Minibinder against a polyketide cyclase: mutations at a helical interface, round by round

Our target is a polyketide cyclase from Pseudomonadota, possibly just one domain of the full protein, and here is its sequence: MFNLGSREPVIAKARILIERPPAEIFRYLGDGFFENYPKWSPEVIELERITDGALKLGTIARQVRIDQGRRTETRFTINVYERDKRLGFAGVSDPFRCTYELREINSGKSAELIFTFELSEIQIFMRPFEKLIRVVVQEGAERTVRNLKQLTEAGKQAAASSNASSH
The binder is an 87-residue minibinder, and this is where it starts: MTKEEAEKLAKKIFSEIVKEAKEIEDKGDEEKGKKLRKELDKDEEFLLNLPELDKKEVKKIWKQLFRLVDLIINAIKKQKKKKKKKK

This is the structural model for those sequences.
Amino acid sequence: MFNLGSREPVIAKARILIERPPAEIFRYLGDGFFENYPKWSPEVIELERITDGALKLGTIARQVRIDQGRRTETRFTINVYERDKRLGFAGVSDPFRCTYELREINSGKSAELIFTFELSEIQIFMRPFEKLIRVVVQEGAERTVRNLKQLTEAGKQAAASSNASSH
Amino acid sequence: MTKEEAEKLAKKIFSEIVKEAKEIEDKGDEEKGKKLRKELDKDEEFLLNLPELDKKEVKKIWKQLFRLVDLIINAIKKQKKKKKKKK
């Protein structure tokens, strides 16, 4: 019925310096993914492990999000998993993907977090609104890296203190 | 009604919604945005009750229209907040 066609993807990137080693950050965002993802993305109100076991390449999960008052339910899969370096996931049936990349800095005492969000399928009818979409996704990306910095740097040793009292 | 006629009607409704959404964004008209949001509900219900149409396709497209209109309304609200703070 509607043949809307695709356009070039919309990509947003944000970067931030986190004063913690990459391994510590990756324990928070990777090893602790199912406990912590709703904390750095408060729009996620439900998060369910579909594939049993530790988070790994190919893990499938289900999330429910409230974005601007709109409830959506999506499944996504871990499509990038490189311990202490990269974590990424993509919608199973939805045209989004995101990647968290950690670059070692200051002899491993700090990391640059690079977050990339991509909408790979943008319908032709959305063309007049591309600027609006880019502003919104960029603001979300910036908020994501700021939230992760705050959460991972909390307390004297984020991994020790934050994990013990993790929400 | 034939399948062709139902699809043509759905495309017309869709086209008018997109045009109206762009006008609302350009003018920053929050009240028209809220009215369009309600119109989306009625139009989706109407189309889902046409047996000639693919219900999954209608739901998929209307999901995107709801997201678009909500993004526009929120952008207008943010602009109003910024102007009030400056005053």
């Amino acid at each position: 019925m509607f043949n809307l066609g695709s356009r070039e993807p919309v990509i947003a990137k944000a970067r931030i310096l986190i004063e913690r080693p990459p391994a510590e950050i990756f324990r928070y965002l990777g090893d602790g993914f199912f406990e912590n993802y709703p904390k750095w993305s408060p729009e996620v109100i439900e998060l369910e492990r579909i594939t049993d076991g530790a988070l790994k390449l190919g893990t499938i999960a289900r999330q429910v999000r409230i974005d601007q008052g709109r409830r959506t339910e999506t499944r996504f899969t871990i499509n990038v998993y490189e311990r202490d370096k990269r974590l990424g996931f993509a919608g199973v049936s939805d045209p989004f993907r995101c990647t968290y990349e950690l670059r070692e800095i200051n002899s491993g005492k700090s990391a640059e977090l690079i977050f990339t969000f991509e909408l790979s399928e943008i319908q032709i009818f959305m063309r007049p609104f591309e600027k609006l979409i880019r502003v919104v996704v960029q603001e979300g990306a910036e908020r994501t890296v700021r939230n992760l910095k705050q959460l991972t740097e909390a307390g004297k040793q984020a991994a020790a203190s934050s994990n013990a009292s993790s929400h | 009604m034939t399948k062709e006629e139902a699809e043509k009607l759905a495309k017309k409704i869709f086209s008018e919604i997109v045009k109206e959404a762009k006008e609302i964004e350009d003018k920053g008209d929050e009240e028209k945005g809220k009215k369009l949001r309600k119109e989306l509900d009625k139009d989706e219900e109407f189309l889902l009750n046409l047996p000639e149409l693919d219900k999954k396709e209608v739901k998929k497209i209307w999901k995107q229209l709801f997201r678009l209109v909500d993004l526009i309304i929120n952008a207008i609200k943010k602009q109003k907040k910024k102007k009030k703070k400056k005053k």

Everything in this talk, structures and outcomes alike, comes from computation, and nothing here has been tested at the bench.

Let's look at the site. On the target, the centre is a greasy helical stretch with Phe125, Met126, Leu132, Ile133 and Val136, and with Glu139 at its far end. Pro128 and Phe129 sit in a loop that interrupts it. Around this lie the chain start, Met1 and Phe2, the loop residues Glu121 to Gln123, and a polar edge with Gln68, Arg70 and Asp94.

The binder covers this surface mainly with its helices 1 and 3. In helix 1, Phe14 and Val18 rest on the target's phenylalanines, while the Lys22 side chain hydrogen-bonds to the backbone of Pro128. In helix 3, Leu65, Leu68, Leu71 and Ile72 supply most of the hydrophobic cover, and Lys78 forms a salt bridge with target Glu139. Each round changes the incumbent, the best design so far, and asks how the prediction responds.

Round 1. We begin with p.Lys22Leu/p.Leu71Tyr, and the predicted effect is strongly negative, so the starting design remains the incumbent. Lys22, in helix 1, hydrogen-bonds to the backbone of target Pro128 and lies against Pro128 and Phe129. Leu71, in helix 3, covers Val136. For the double mutant the model doesn't settle on a binding arrangement, so there are no new contacts to read. One likely factor is that leucine cannot make lysine's hydrogen bond, but the tyrosine changes at the same time and the pair can't be separated.

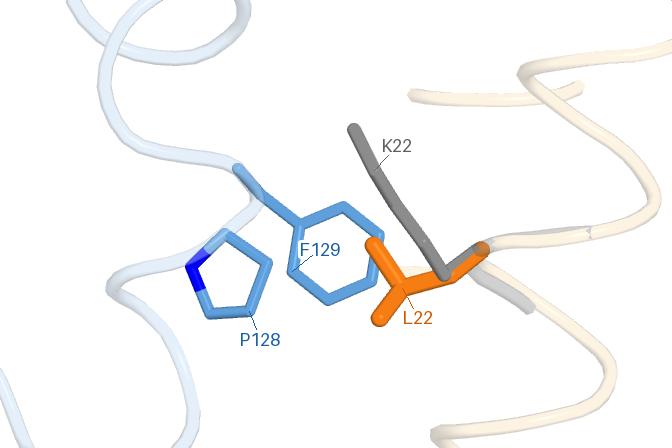
Binder mutation p.Lys22Leu laid onto the earlier design's pose, with the old side chain in gray, the new one in orange and target residues Pro128 and Phe129 in blue. Throughout, dashed lines are the polar contacts of just the one model drawn; the text goes by what most predictions agree on, which may be fewer bonds.

Round 2. Next comes p.Phe66Leu/p.Ala75His, both in helix 3. The predicted effect is positive, and the pair becomes the new incumbent. Leu66 still lies against target Arg70, just as Phe66 did. At position 75, alanine only grazes Leu132, whereas histidine rests firmly on it. Binder residues Leu71 and Ile72 now reach Leu132 as well. The larger histidine probably helps cover that leucine, though the gain belongs to the pair.

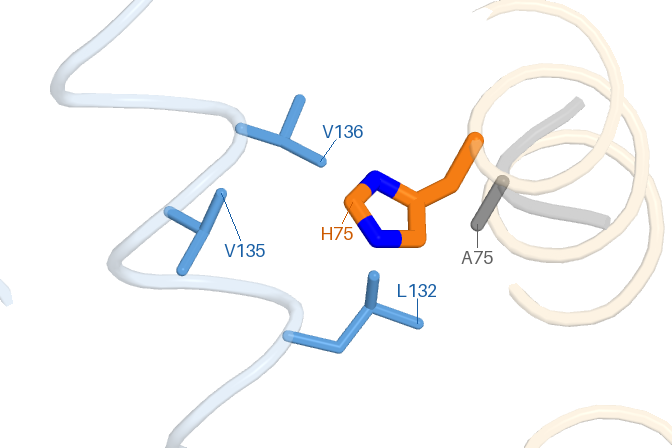
Binder mutation p.Ala75His near target residues Leu132, Val135 and Val136.

Round 3. The mutations are p.Glu57Asp/p.Leu71Gln, again in helix 3, and the predicted effect is strongly negative. The incumbent stands. Before the change, the Glu57 side chain hydrogen-bonds to the backbone of Met1 and Phe2 at the target's chain start, and Leu71 covers Leu132 and Val136. Afterwards the model commits to no pose. Putting a polar glutamine against two hydrophobic residues is a plausible cost, and so is the shorter acid at 57. This round can't weigh one against the other.

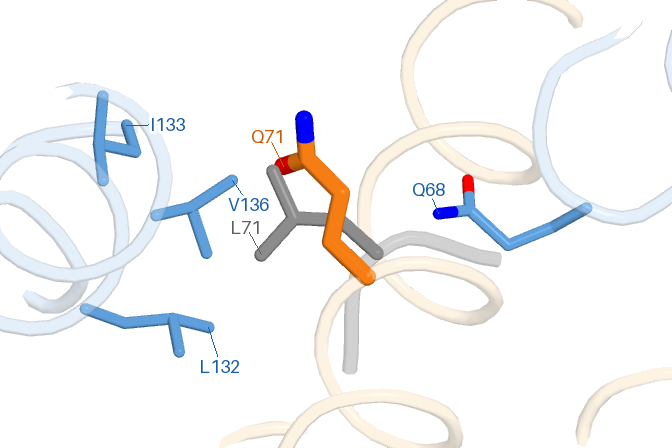
Binder mutation p.Leu71Gln near target residues Gln68, Leu132, Ile133 and Val136.

Round 4. Now p.Leu53Phe/p.Leu66Phe, which returns position 66 to its original residue. The predicted effect is negative, and neither mutation is kept. Leu53, in the loop before helix 3, covers target Met1, but Phe53 holds no lasting contact. At 66, leucine and phenylalanine both lie against Arg70, so the contacts show no difference there. The visible loss is at Met1, perhaps because the bulkier ring fits poorly, but a cost at 66 isn't excluded.

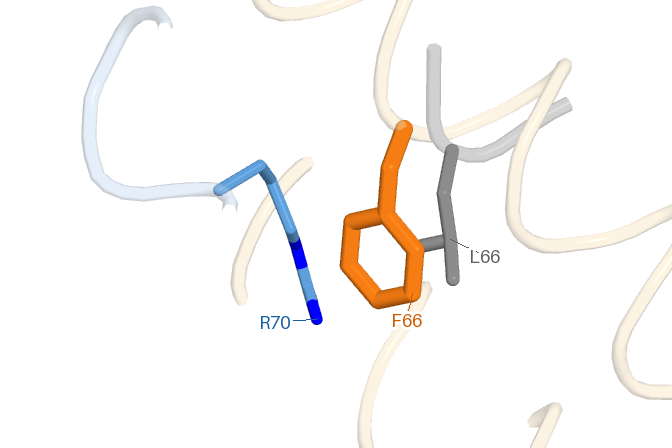
Binder mutation p.Leu66Phe beside target residue Arg70.

Round 5. With p.Glu25Tyr/p.Gln64Ile, the predicted effect is negative, and the incumbent is unchanged. Locally, both new residues touch more of the target. Tyr25, in helix 1, adds Phe129 to glutamate's contact with Leu132, and Ile64, in helix 3, adds Gln123 to glutamine's contact with Phe125. Elsewhere, however, Val18 leaves Phe129, Lys22 loses its hydrogen bond to the Pro128 backbone, and Leu71 leaves Leu132. The larger tyrosine may be disturbing its neighbours, so that local gains are paid for across the interface.

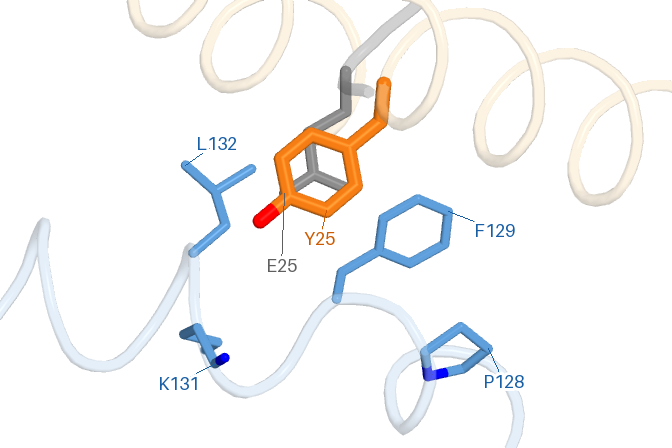
Binder mutation p.Glu25Tyr near target residues Pro128, Phe129, Lys131 and Leu132.

Round 6. We try p.Lys11Glu/p.Val58Ala, and the predicted effect is strongly negative. The design from round 2 carries on. Both positions face the target's chain start: Lys11, in helix 1, lightly touches Met1 and Phe2, and Val58, in helix 3, lightly touches Met1. The variant yields no dependable pose. Reversing the charge at 11 is the more drastic of the two changes, but such thin contacts don't really explain so large a drop.

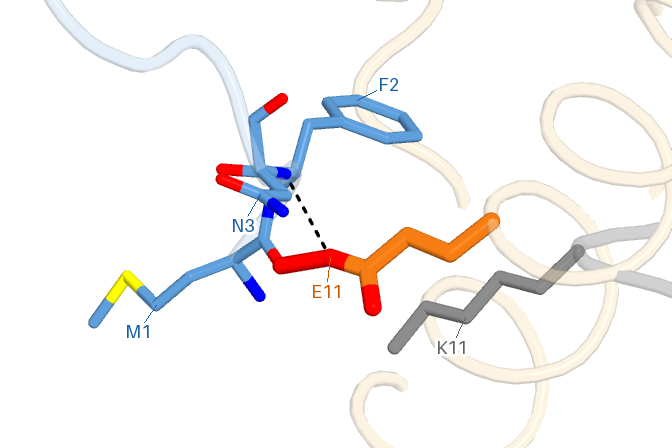
Binder mutation p.Lys11Glu near target residues Met1, Phe2 and Asn3.

Round 7. Position 22 returns in p.Lys22Met/p.Asp54Lys. The predicted effect is strongly negative, and the incumbent keeps its place. This time there is a pose to inspect. Met22 lies against both Pro128 and Phe129, so the greasy contact survives, but lysine's hydrogen bond to the Pro128 backbone is gone. Val18 also leaves Phe129. Asp54, in the loop, had only brushed Met1, and Lys54 has no steady contact. Binder Arg67 even gains a salt bridge with target Asp94, without rescuing the design. The likeliest reading is that packing by methionine doesn't replace the lost polar contact.

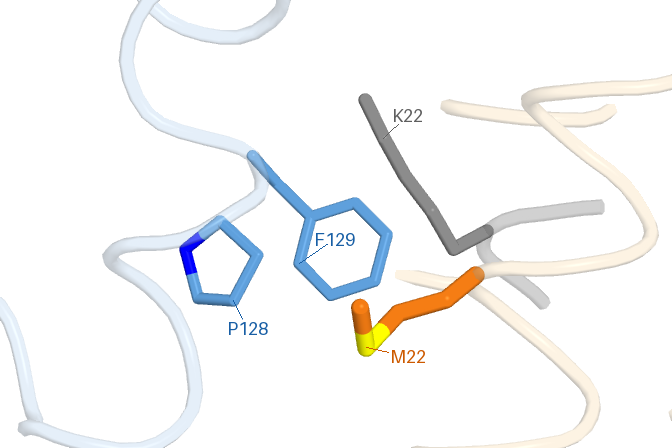
Binder mutation p.Lys22Met near target residues Pro128 and Phe129.

Round 8. Here is p.Lys22Leu again, now as p.Lys22Leu/p.Leu66Ile. Once more the predicted effect is strongly negative, and the incumbent survives. Lys22 starts with its hydrogen bond to the Pro128 backbone and its contact with Phe129, and Leu66 starts against Arg70. No reliable pose follows. Losing the hydrogen bond fits this result as it fits rounds 1 and 7. Isoleucine at 66 never gets a separate hearing.

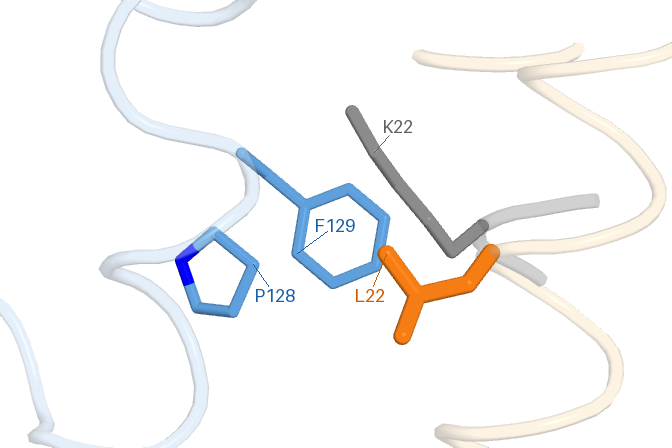
Binder mutation p.Lys22Leu near target residues Pro128 and Phe129.

Round 9. The mutations are p.Phe14Val/p.Gln79Glu. The predicted effect is positive, and this pair is carried forward as the new incumbent. Val14, in helix 1, still covers target Phe2 and Phe125, as the phenylalanine did. Residue 79, late in helix 3, has no steady contact before or after. The changes appear nearby: Ile61 now reaches Phe125, and the Gln64 side chain hydrogen-bonds to the backbone of Glu121 and Gln123. Perhaps the smaller valine lets helix 3 settle closer, but the gain can't be assigned to it alone.

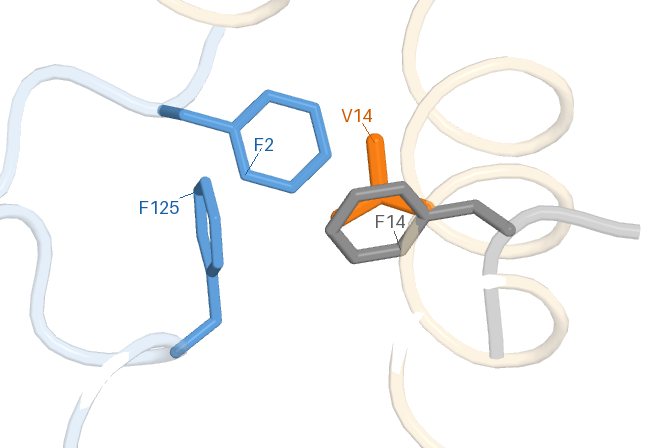
Binder mutation p.Phe14Val near target residues Phe2 and Phe125.

Round 10. For p.Val58Leu/p.Lys60Arg, both in helix 3, the predicted effect is negative, and the incumbent is retained. Val58 only brushes Met1, and Leu58 finds no steady contact. Lys60 forms a salt bridge with target Glu121, while Arg60 merely grazes Leu4 and Gln123. Arginine keeps the positive charge, so charge alone isn't enough here; its different size and shape may cost the pairing.

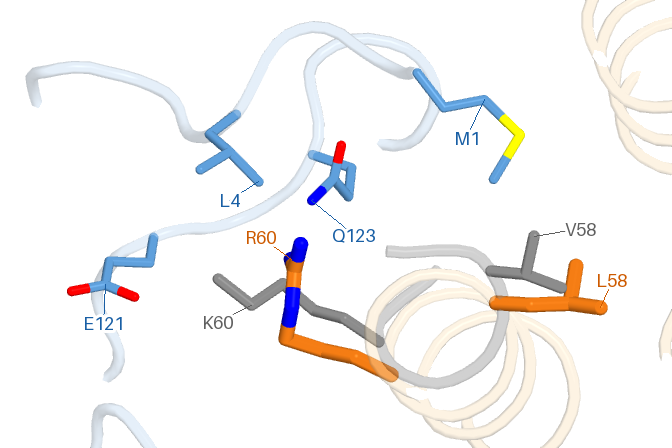
Binder mutations p.Val58Leu and p.Lys60Arg near target residues Met1, Leu4, Glu121 and Gln123.

Round 11. Two acidic residues trade lengths in p.Glu7Asp/p.Asp70Glu, and the predicted effect is negative. We go on with the incumbent from round 9. Glu7, at the start of helix 1, rests on Met1, but the shorter Asp7 only skims Met1 and Phe2. In helix 3, Glu70 keeps both the contact and the salt bridge that Asp70 makes with target Arg70. The visible weakening is therefore at position 7, probably a matter of reach, though a hidden cost at 70 remains possible.

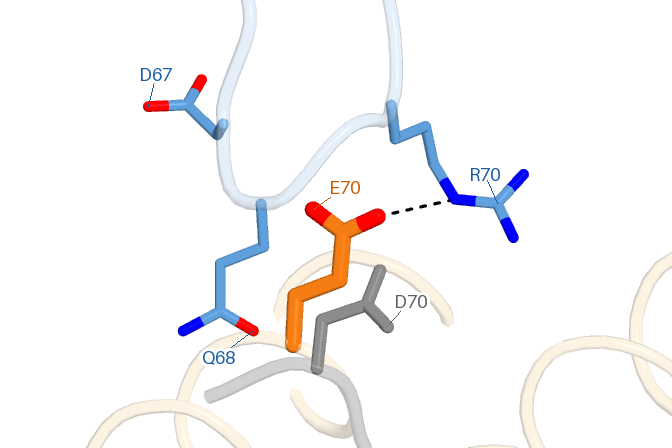
Binder mutation p.Asp70Glu near target residues Asp67, Gln68 and Arg70.

Round 12. In p.Ala21Tyr/p.Leu68Ile we change one residue on each main helix. The predicted effect is negative, and the incumbent holds. Ala21, in helix 1, lies snugly on target Phe129, yet the much larger Tyr21 barely meets it. In helix 3, Ile68 keeps leucine's contacts with Met126 and Phe129 and adds Ile133. Meanwhile Gln64 loses its hydrogen bonds to the backbone of Glu121 and Gln123. The bulk of tyrosine is a reasonable suspect, since the contacts at 68 look intact.

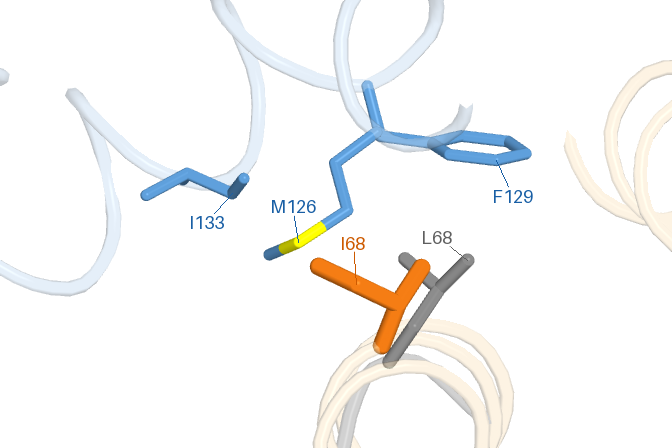
Binder mutation p.Leu68Ile near target residues Met126, Phe129 and Ile133.

Round 13. Next is p.Val18Ala/p.Leu68Phe, with a strongly negative predicted effect, so nothing is adopted. Val18 covers target Phe125 and Phe129, and Leu68 covers Met126 and Phe129. The model finds no trustworthy pose for the variant. One side chain shrinks while the other becomes a bulky aromatic, and either change could spoil the fit around Phe129. The round doesn't say which matters more.

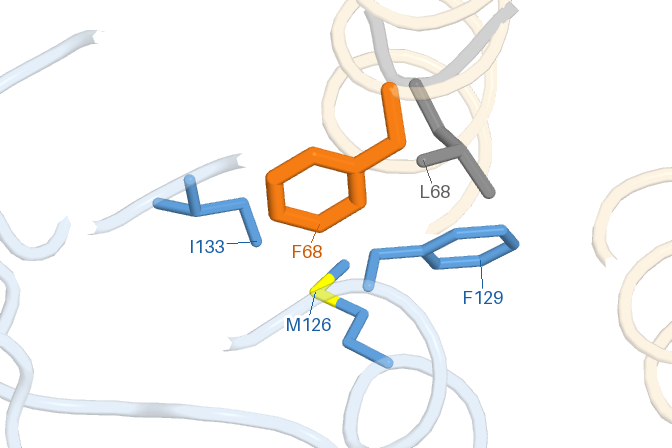
Binder mutation p.Leu68Phe near target residues Met126, Phe129 and Ile133.

Round 14. We test p.Asp41Glu/p.Leu71Met. The predicted effect is positive, and the double mutant takes over as incumbent. Met71, in helix 3, keeps leucine's contacts with Leu132 and Val136 and adds Ile133. Glu41, in helix 2, now grazes target Arg70, where Asp41 had no steady contact. Methionine's longer hydrophobic side chain plausibly covers more of the target helix, with the new acid perhaps helping slightly beside the arginine. Credit stays with the pair.

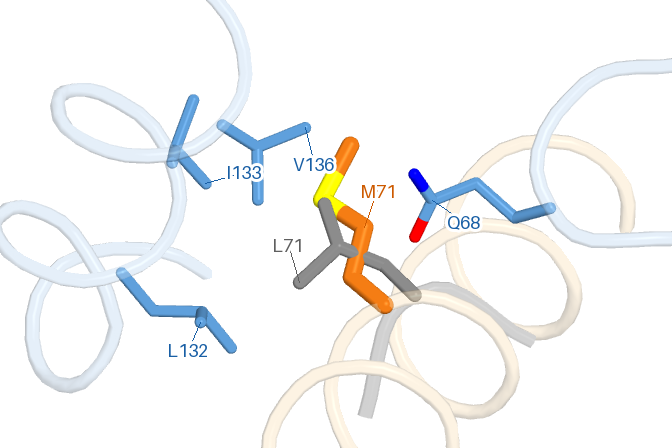
Binder mutation p.Leu71Met near target residues Gln68, Leu132, Ile133 and Val136.

Round 15. Isoleucine reappears in p.Leu68Ile/p.Asp70Gln. The predicted effect is negative, and the incumbent stays put. Ile68 again keeps Met126 and Phe129 and adds Ile133. Gln70 still lies against target Arg70, but without a negative charge it can't maintain aspartate's salt bridge. Gln64 gains contact with Met126 yet loses its hydrogen bond to the Gln123 backbone. Binder Arg37 also moves out of the neighbourhood of Arg70, which ought to ease a like-charge clash, but the prediction still falls. The lost salt bridge is the simplest explanation on offer.

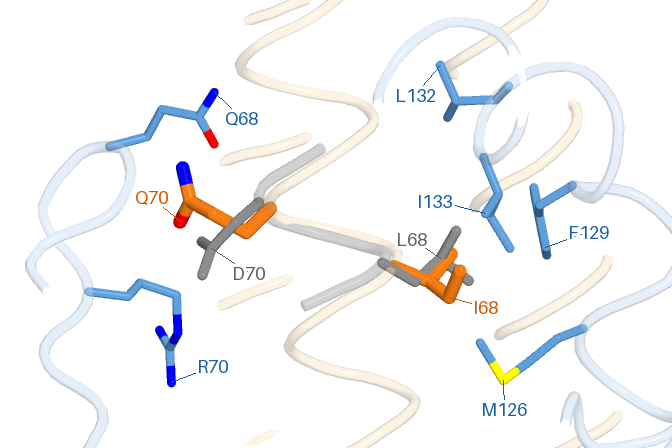
Binder mutations p.Leu68Ile and p.Asp70Gln near target residues Gln68, Arg70, Met126, Phe129, Leu132 and Ile133.

Round 16. This time p.Leu68Ile is paired with p.Glu23Asp, and the predicted effect is about neutral. With no clear gain, the incumbent remains. Residue 23, in helix 1, has no steady target contact with either acid. Ile68 makes its familiar set of contacts with Met126, Phe129 and Ile133, and Gln64 also touches Met126. Similar size and greasiness probably make leucine and isoleucine near equivalents at 68. That shifts suspicion for rounds 12 and 15 towards Tyr21 and Gln70, provided Asp23 isn't masking a cost.

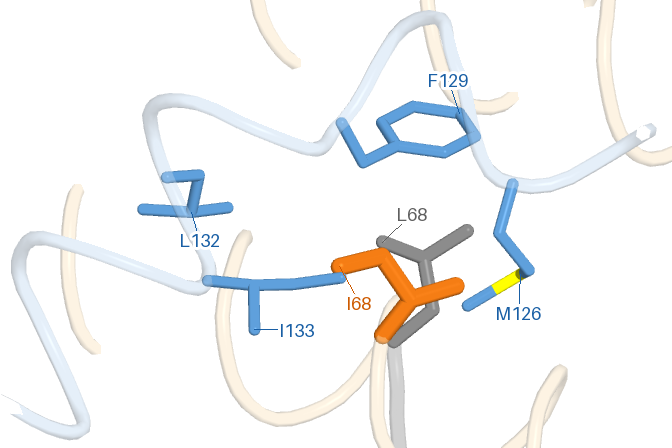
Binder mutation p.Leu68Ile near target residues Met126, Phe129, Leu132 and Ile133.

Round 17. Finally for position 68, p.Leu68Ile joins p.Gln64Leu. The predicted effect is negative, and the mutations are dropped. Gln64 hydrogen-bonds to the backbone of Glu121 and Gln123 and lies against Gln123. Leu64 exchanges all that for hydrophobic contact with Phe125 and Met126. Ile68 touches Phe125, Met126 and Phe129, while Asp70 no longer lies against Arg70. Since round 16 finds isoleucine roughly neutral, the loss more likely comes from position 64, where leucine can't supply glutamine's hydrogen bonds.

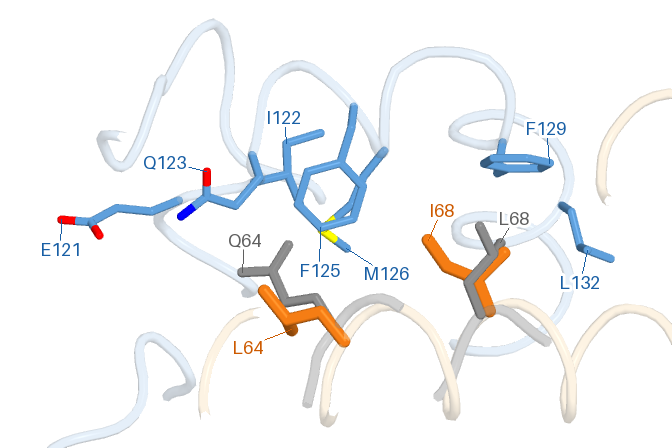
Binder mutations p.Gln64Leu and p.Leu68Ile near target residues Glu121, Ile122, Gln123, Phe125, Met126, Phe129 and Leu132.

That closes the rounds, and the overall best is the incumbent from round 14. It carries p.Phe14Val/p.Asp41Glu/p.Phe66Leu/p.Leu71Met/p.Ala75His/p.Gln79Glu, and its predicted effect relative to the start is strongly positive. Its sequence reads: MTKEEAEKLAKKIVSEIVKEAKEIEDKGDEEKGKKLRKELEKDEEFLLNLPELDKKEVKKIWKQLLRLVDMIINHIKKEKKKKKKKK

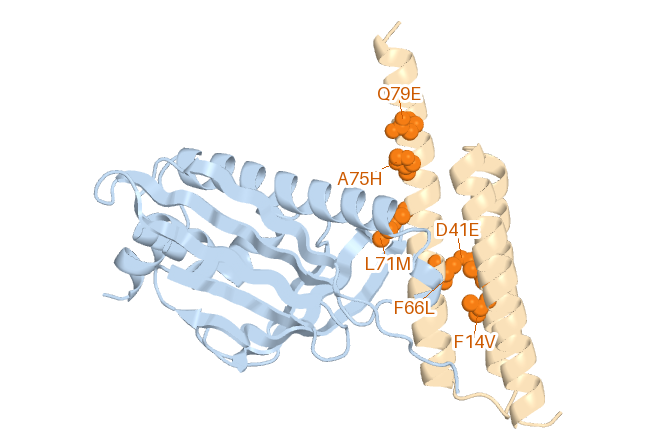
The whole final complex, with the target in pale blue, the binder in pale orange, and the side chains that differ from the start shown as orange spheres.

So what does this target want from a binder? The predictions favor a hydrophobic face bordered by well-placed polar contacts. On helix 3, position 71 wants a flexible hydrophobic residue: methionine is in a winning pair, while tyrosine and glutamine appear only in strongly negative ones. Position 68 accepts leucine or isoleucine, and phenylalanine looks risky. Position 66 seems to prefer leucine to phenylalanine, and histidine at 75 covers Leu132, though both lessons rest on paired mutations. On helix 1, valine suits 14 and 18, and alanine at 21 leaves room for Phe129.

The polar positions look just as demanding. Lysine at 22 is the most consistent signal: every replacement tried there, leucine or methionine, comes with a strongly negative prediction, whatever its partner. Glutamine at 64 is favored over isoleucine and leucine, and aspartate at 70 over glutamine, with glutamate unresolved. Around the target's chain start, the predictions favor keeping Glu7, Lys11 and Glu57, and Lys60 opposite Glu121, though none of these was tested alone. What to avoid, then, is trading a hydrogen bond or salt bridge for extra grease, placing a polar side chain against Leu132 and Val136, or forcing bulk in beside Phe129.